The binder covered a surface of strands and adjoining loops, with both hydrophobic and charged side chains, on a peptidase S24/S26A/S26B/S26C domain-containing protein from a Chitinophagaceae bacterium. All structures were modelled, and every effect on binding is a prediction drawn from them, not a measurement.

Target sequence: MLINLAFKMPAMNQISEIAHTVNRELATGNSSTRLLKMNGSSMVADGIKDGDILIVEENFKEVNGKIILARLEGMLLVRRMELQGRRMRLLSGGNYFAPLEVDPYADFKILGIVQFVMHPL

Starting nanobody (VHH): EVQLVESGGGLVQAGGSLRLSCAASGFTVSRAYTYWYRQAPGKEREWVAAIYSSGRTYYADSVKGRFTISRDNSKNTVYLQMNSLKPEDTAVYYCNVVYQEGGGPAGDYWGQGTQVTVSS

A model of the two together, with the target as the first chain:
Amino acid sequence: MLINLAFKMPAMNQISEIAHTVNRELATGNSSTRLLKMNGSSMVADGIKDGDILIVEENFKEVNGKIILARLEGMLLVRRMELQGRRMRLLSGGNYFAPLEVDPYADFKILGIVQFVMHPL
Amino acid sequence: EVQLVESGGGLVQAGGSLRLSCAASGFTVSRAYTYWYRQAPGKEREWVAAIYSSGRTYYADSVKGRFTISRDNSKNTVYLQMNSLKPEDTAVYYCNVVYQEGGGPAGDYWGQGTQVTVSS
């Protein structure tokens, strides 16, 4: 159910900030799609290699199980989101498969969902 | 270039203490997230403790009250103080750093690990 994102997301005012950002992008006539270059091998088991171009959709609803672009305590991360009850974990698909626990009071903002990956030749 | 070197492991009797060190080079530990993980033989690597760039710390339930993660910025080193050690704490302990060097997403970096053995 779409509303369950709020239970597993940061505080409600942070959700409002995400909505504001999306609305500004729509008002400019820009697509809600962003491109960025992948750094590192943290997601190699999910088919994302260092230097790949990620196509990120900033207009998102359901995040569980998706590969997300997020900011955690000021740091930009690409991880698979896992929501299990109240626990929020960011999963890496690299050589070391240790979940990254997200404390409920951490400064955490989901910026978008990675929909496609382009492998430069 | 990012390098992480763990040290301070060894053999200790149950109830004893050890302090692990993760000495970092190629970045500033106060600008990174540092995690301690451990891996016992035949088990998956599990998270133990974290210190964020803000200085906030978090712990796995199995180690709360016994382990303390801390940071010394002058030595560019993160520590794991382990008290009241139990045989089940026996594992290779790994330092893991998440660090954003440029405008792209942060990368993961791992040390080679240090062995901790707790005898009964």

Residues are numbered sequentially along each chain, not by an antibody scheme. Each design introduced substitutions into the reference, the best binder up to that point, and was compared with it.

## Design 1

With Y to F at position 58 (CDR2) and V to H at position 98 (CDR3), the binder was predicted to bind far less tightly. Binder Y58 had only grazed target D103, and V98 had lain loosely against target M75, L77 and R79. The variant could not be placed reliably, so contacts offered no explanation. The starting nanobody remained the reference.

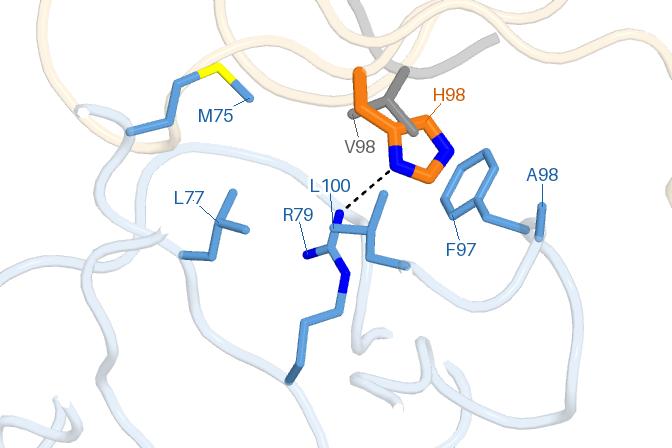
V to H at position 98 near target M75, L77 and R79, with the old side chain gray, the new one orange and target residues blue. Dashes in these pictures mark polar contacts in a single prediction; the text counts only contacts that most of the models share.

## Design 2

Y to R at position 52 (CDR2) was predicted to be highly beneficial for binding. Tyrosine had rested against target L72 and hydrogen-bonded to the backbone of target E101. Arginine kept that bond and formed a salt bridge with target E73, suggesting that a long, positive side chain suited these acidic loops. This design became the reference.

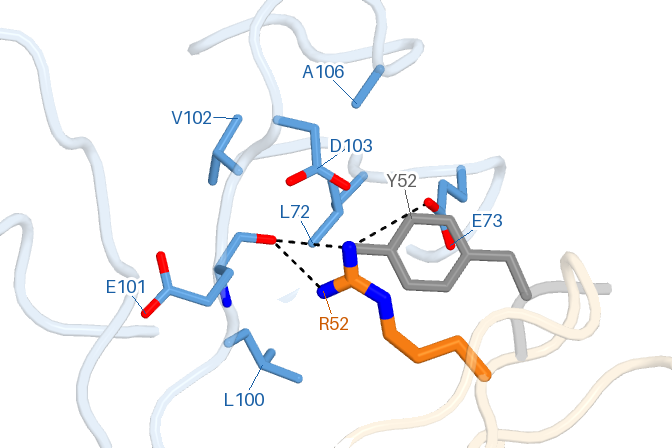
Y to R at position 52, with target L72, E73, E101 and D103.

## Design 3

For S to T at position 53 (CDR2) with V to I at position 98, the prediction was better binding. Serine had scarcely reached target E73, whereas threonine hydrogen-bonded to its backbone. Valine and isoleucine both lay against target M75, although the larger isoleucine may have fitted more snugly. Binder Y35 and Y58 also gained packing on target L100 and D103, respectively. The substitutions could not be credited separately, and both were carried forward.

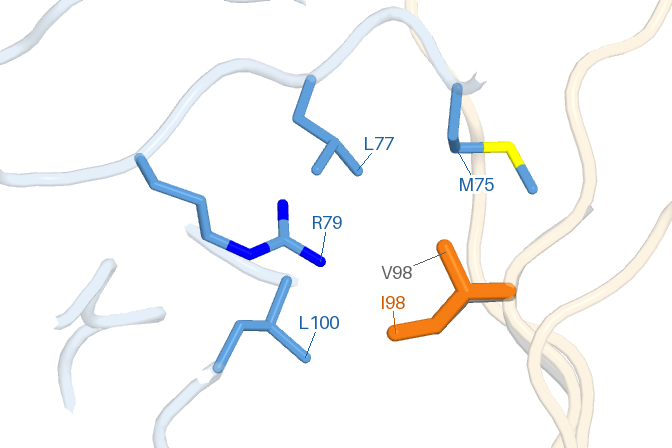
V to I at position 98, with target M75, L77, R79 and L100.

## Design 4

With S to R at position 54 (CDR2) and A to D at position 106 (CDR3), modelled binding was weaker. Position 54 lost its hydrogen bond to target E73. Binder D106 kept alanine's backbone pairing with target L76 and gave up packing on M75, but gained contacts with target M38, S42, L77 and V78 and a salt bridge with R79. These gains did not account for the result; partly burying a carboxylate may have been costly. The reference was unchanged.

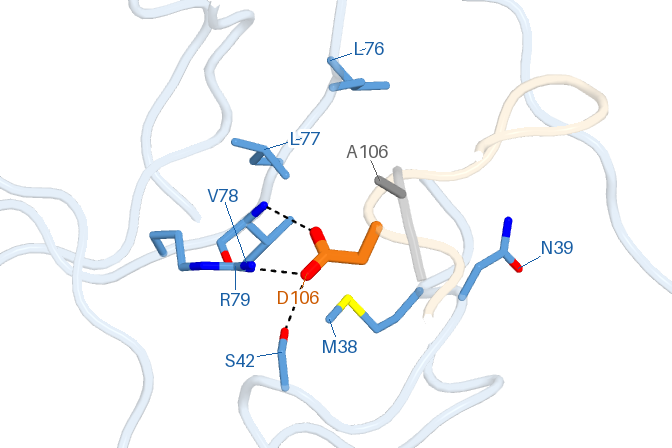
A to D at position 106, with target M38, S42, L76 and R79.

## Design 5

Reverting R to Y at position 52 and I to V at position 98 was predicted to be strongly detrimental. Arginine had by now formed salt bridges with target E73 and D103. Tyrosine replaced these with packing on target L100 and E101 and a hydrogen bond to the P99 backbone, while valine only brushed target M75. In light of design 2, losing the arginine probably mattered most. Neither reversion was kept.

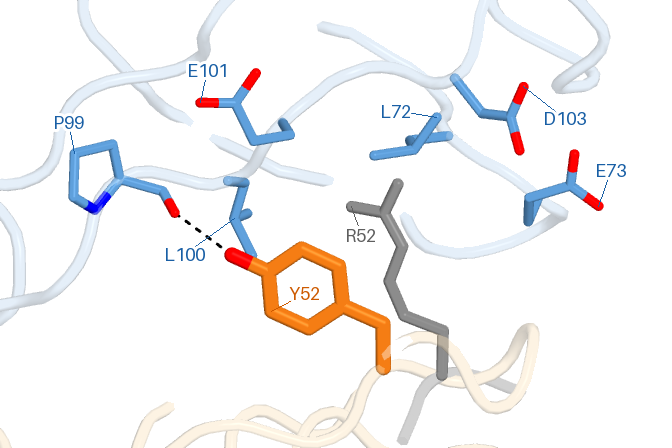
R to Y at position 52, with target E73, P99, E101 and D103.

## Design 6

The prediction for R to G at position 52 was much worse binding. Glycine lost the salt bridges and the hydrogen bond to the target E101 backbone. The binder shifted, and its Y33 no longer bonded to the target L72 backbone. Binder Y35, W47 and I98 found new contacts, but arginine appeared to have anchored the more favorable orientation and was retained.

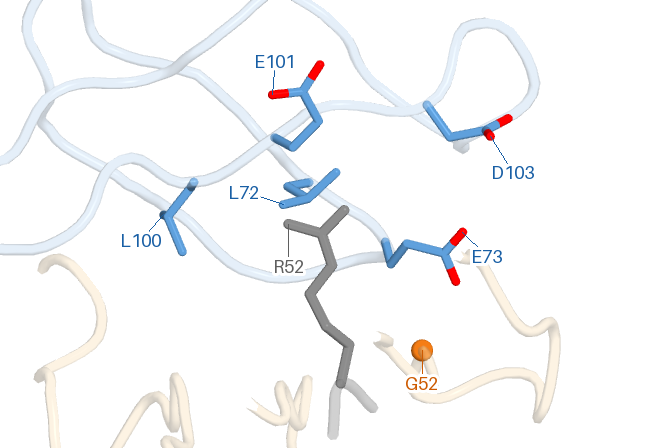
R to G at position 52, with target E73, E101 and D103.

## Design 7

With Y to L at position 33 (CDR1) and I to R at position 98, the binder was expected to bind much less tightly. Leucine kept the packing on target M75 and L100 but lost the hydrogen bond to the L72 backbone. Binder R98 left target M75 for S42 and F97, bringing its positive charge close to target R79, a plausible source of repulsion. Either substitution could have contributed, and both were discarded.

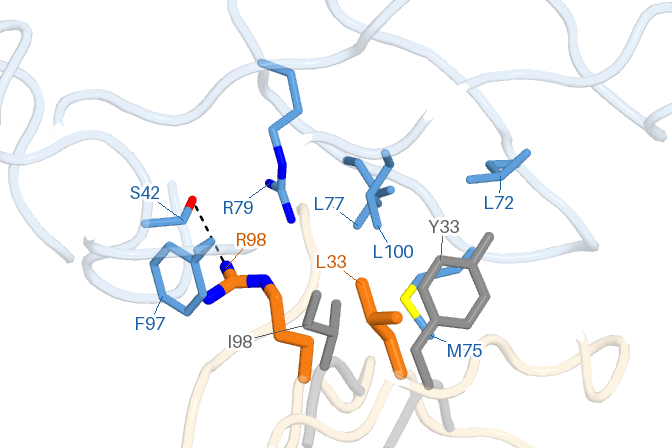
Y to L at position 33 and I to R at position 98, with target L72, M75, R79 and L100.

## Design 8

Y to K at position 35 (CDR1) was computed to be highly detrimental. Tyrosine had covered target A98 and L100, and the lysine variant yielded no dependable binding mode. A flexible, charged side chain was presumably a poor replacement for a ring on this nonpolar patch. The reference stood.

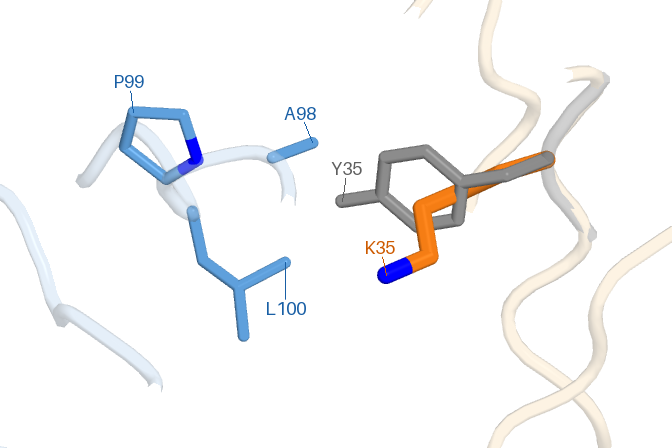
Y to K at position 35, overlaid on the earlier design's pose, with target A98, P99 and L100.

## Design 9

For Y to R at position 58 with Y to D at position 109 (CDR3), the prediction was worse binding. Binder Y58 had lain against target E101 and D103 and hydrogen-bonded to the latter. Arginine kept the E101 contact and formed a salt bridge with D103. Position 109 lost only a marginal contact with target N39. The contacts did not clearly explain the decline, and neither substitution was adopted.

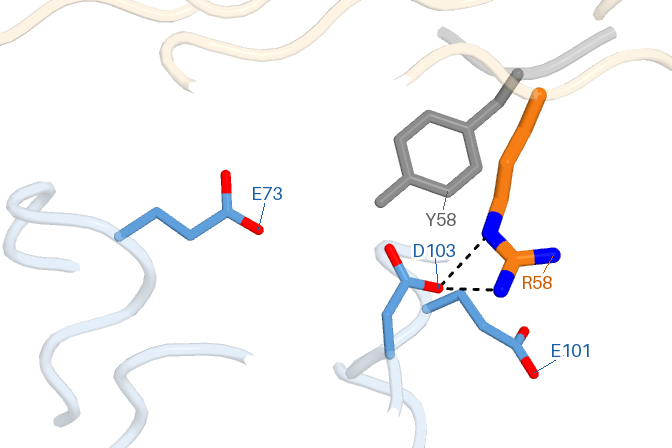
Y to R at position 58, with target E73, E101 and D103.

## Design 10

With S to V at position 54, the binder was predicted to bind about as tightly as the reference. Valine packed against target E73 where serine had hydrogen-bonded to it, suggesting that this bond was replaceable. Serine was retained.

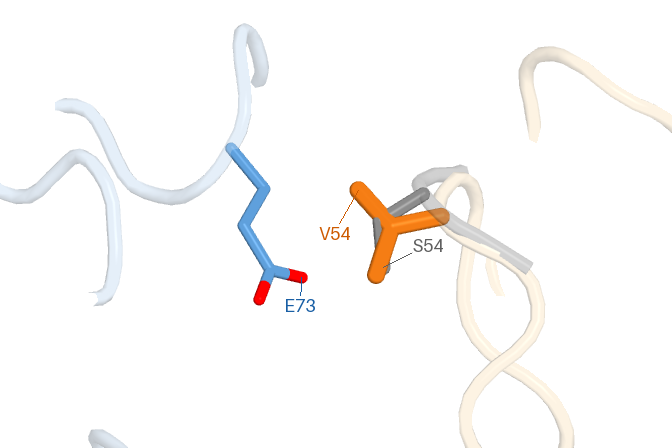
S to V at position 54, with target E73.

## Design 11

Y to L at position 33 with G to L at position 103 (CDR3) was predicted to be strongly detrimental. Binder L33 again touched target M75 and L100 without bonding to L72, and binder T53 and S54 lost their hydrogen bonds to target E73. Position 103 only skimmed target L76 with either residue. The parallel with design 7 cast suspicion on L33, although losing glycine could also have strained CDR3. Both substitutions were dropped.

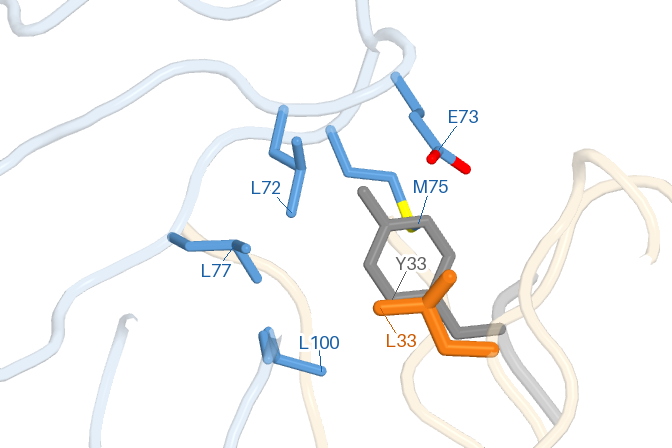
Y to L at position 33, with target L72, E73, M75 and L100.

## Design 12

For Y to F at position 33 with Q to E at position 100 (CDR3), the prediction was better binding. Phenylalanine lost the hydrogen bond to target L72 but packed across L72, E73, M75 and L100, suggesting that the ring mattered more than the hydroxyl. Binder E100 preserved glutamine's packing and hydrogen bond at target L76 and added a salt bridge with target R71. Their separate contributions were unresolved, and the pair entered the reference.

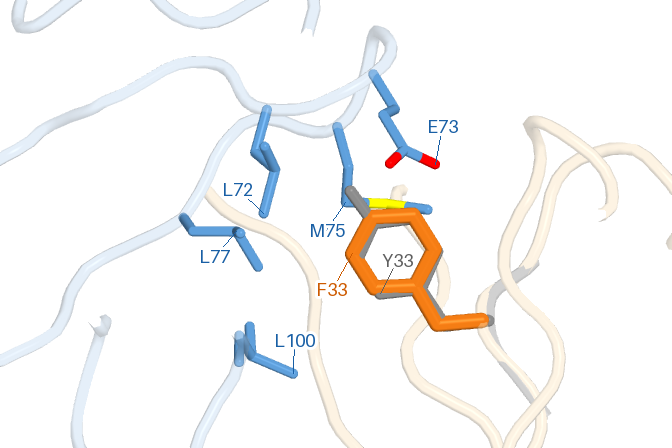
Y to F at position 33, with target L72, E73, M75 and L100.

## Design 13

With R to S at position 52 and P to L at position 105 (CDR3), modelled binding was far weaker. Serine hydrogen-bonded to target E73 but lacked arginine's salt bridges, and binder E100 lost its pairing with target R71. Leucine reproduced proline's packing on target L36, M38 and L76 to V78, and its backbone bond to N39. Position 52 was therefore the likelier cause. The reference was kept.

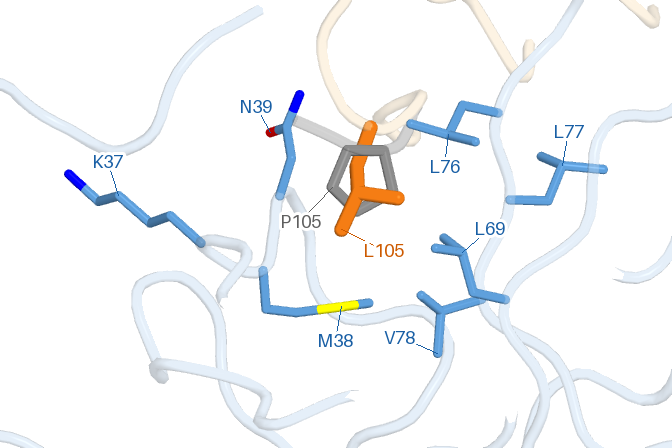
P to L at position 105, with target M38, N39, L76, L77 and V78.

## Design 14

R to Q at position 52 with P to S at position 105 was predicted to be highly detrimental. Glutamine hydrogen-bonded to target D103 and the E101 backbone but, being neutral, formed no salt bridges. Serine lost proline's hydrophobic contacts, and the binder moved, pulling its framework residues Y37 and R45 off target Y96. Both losses plausibly contributed, and the design was set aside.

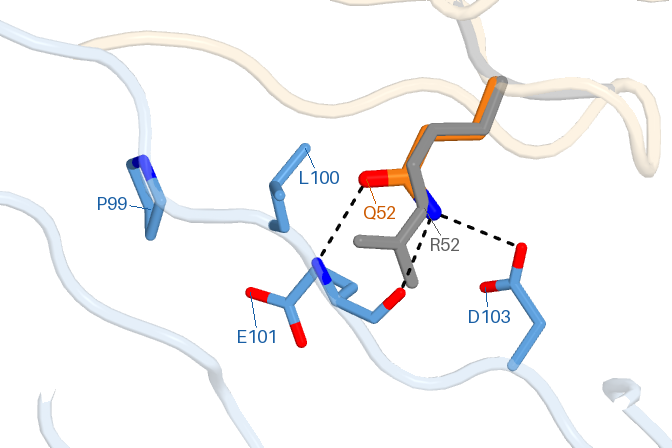
R to Q at position 52, with the old binder overlaid on the new pose, near target E101 and D103.

## Design 15

For R to L at position 52 with T to S at position 53, the prediction was much worse binding. The salt bridges and hydrogen bonds from these positions disappeared, leaving each new residue only faintly in contact with target E73. Binder F33 and Y35 also lost packing on target L100 and A98, respectively. Leucine probably offered the acidic loops little, although its effect was not isolated. The reference did not change.

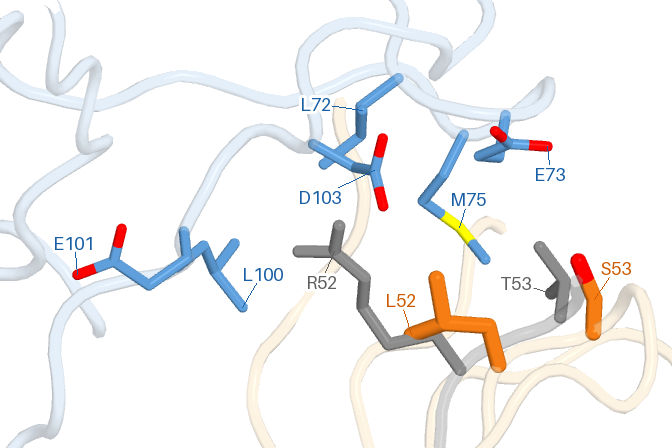
R to L at position 52 and T to S at position 53, with target E73, E101 and D103.

## Design 16

With R to H at position 56 (CDR2), the binder was predicted to bind about as tightly as before. Arginine had packed against target D103 and formed a salt bridge with it, whereas histidine hardly reached it. That bridge may have added little because binder R52 and Y58 already engaged D103. Arginine was retained.

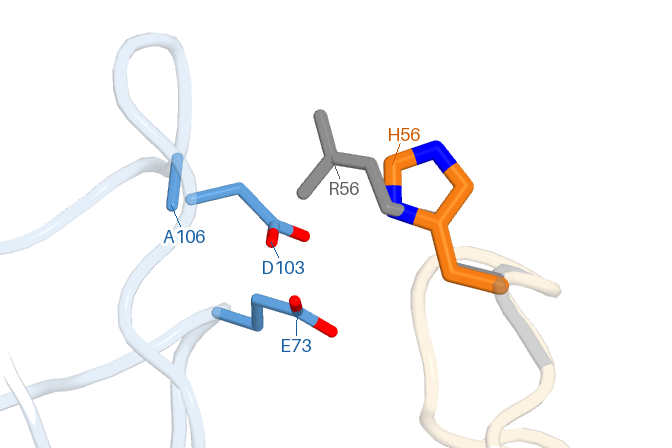
R to H at position 56, with target E73 and D103.

## Final design and target preferences

Design 12 was the best overall, with a confidently modelled interface and far better predicted binding than the starting nanobody. It carried F33, R52, T53, I98 and E100.

Final sequence: EVQLVESGGGLVQAGGSLRLSCAASGFTVSRAFTYWYRQAPGKEREWVAAIRTSGRTYYADSVKGRFTISRDNSKNTVYLQMNSLKPEDTAVYYCNVIYEEGGGPAGDYWGQGTQVTVSS

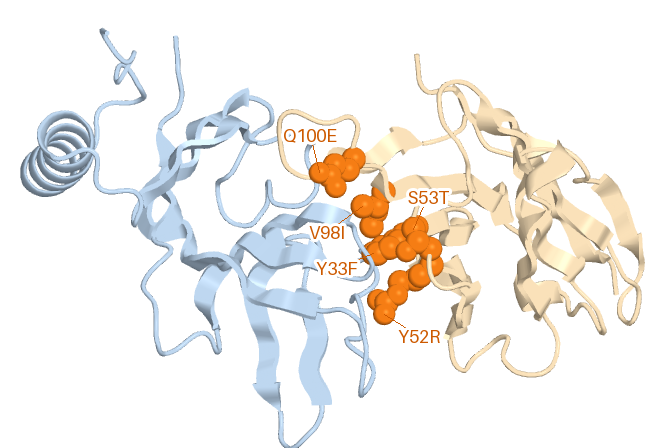
The final complex, with the target pale blue, the binder pale orange and side chains that differ from the start as orange spheres.

The predictions most clearly favored arginine at binder position 52, reaching target E73, D103 and the E101 backbone. They also favored aromatic rings at binder positions 33 and 35 and isoleucine at 98 over the nonpolar patch of target L72, M75, A98 and L100, with threonine at 53 beside target E73 and glutamate at 100 beside target R71. Of these, only positions 52 and 35 were tested alone. Binder P105 and A106 lay along the target strand around L76, and framework residues covered target Y96 and F97, while positions 54 and 56 each tolerated a substitution.

The predictions argued against replacing binder R52 or putting lysine at 35 and, less directly, against leucine at 33, serine at 105 or a positive charge at 98 near target R79. Designs that added a salt bridge from position 58 or 106 fared worse, so charge pairing alone was not a sufficient guide.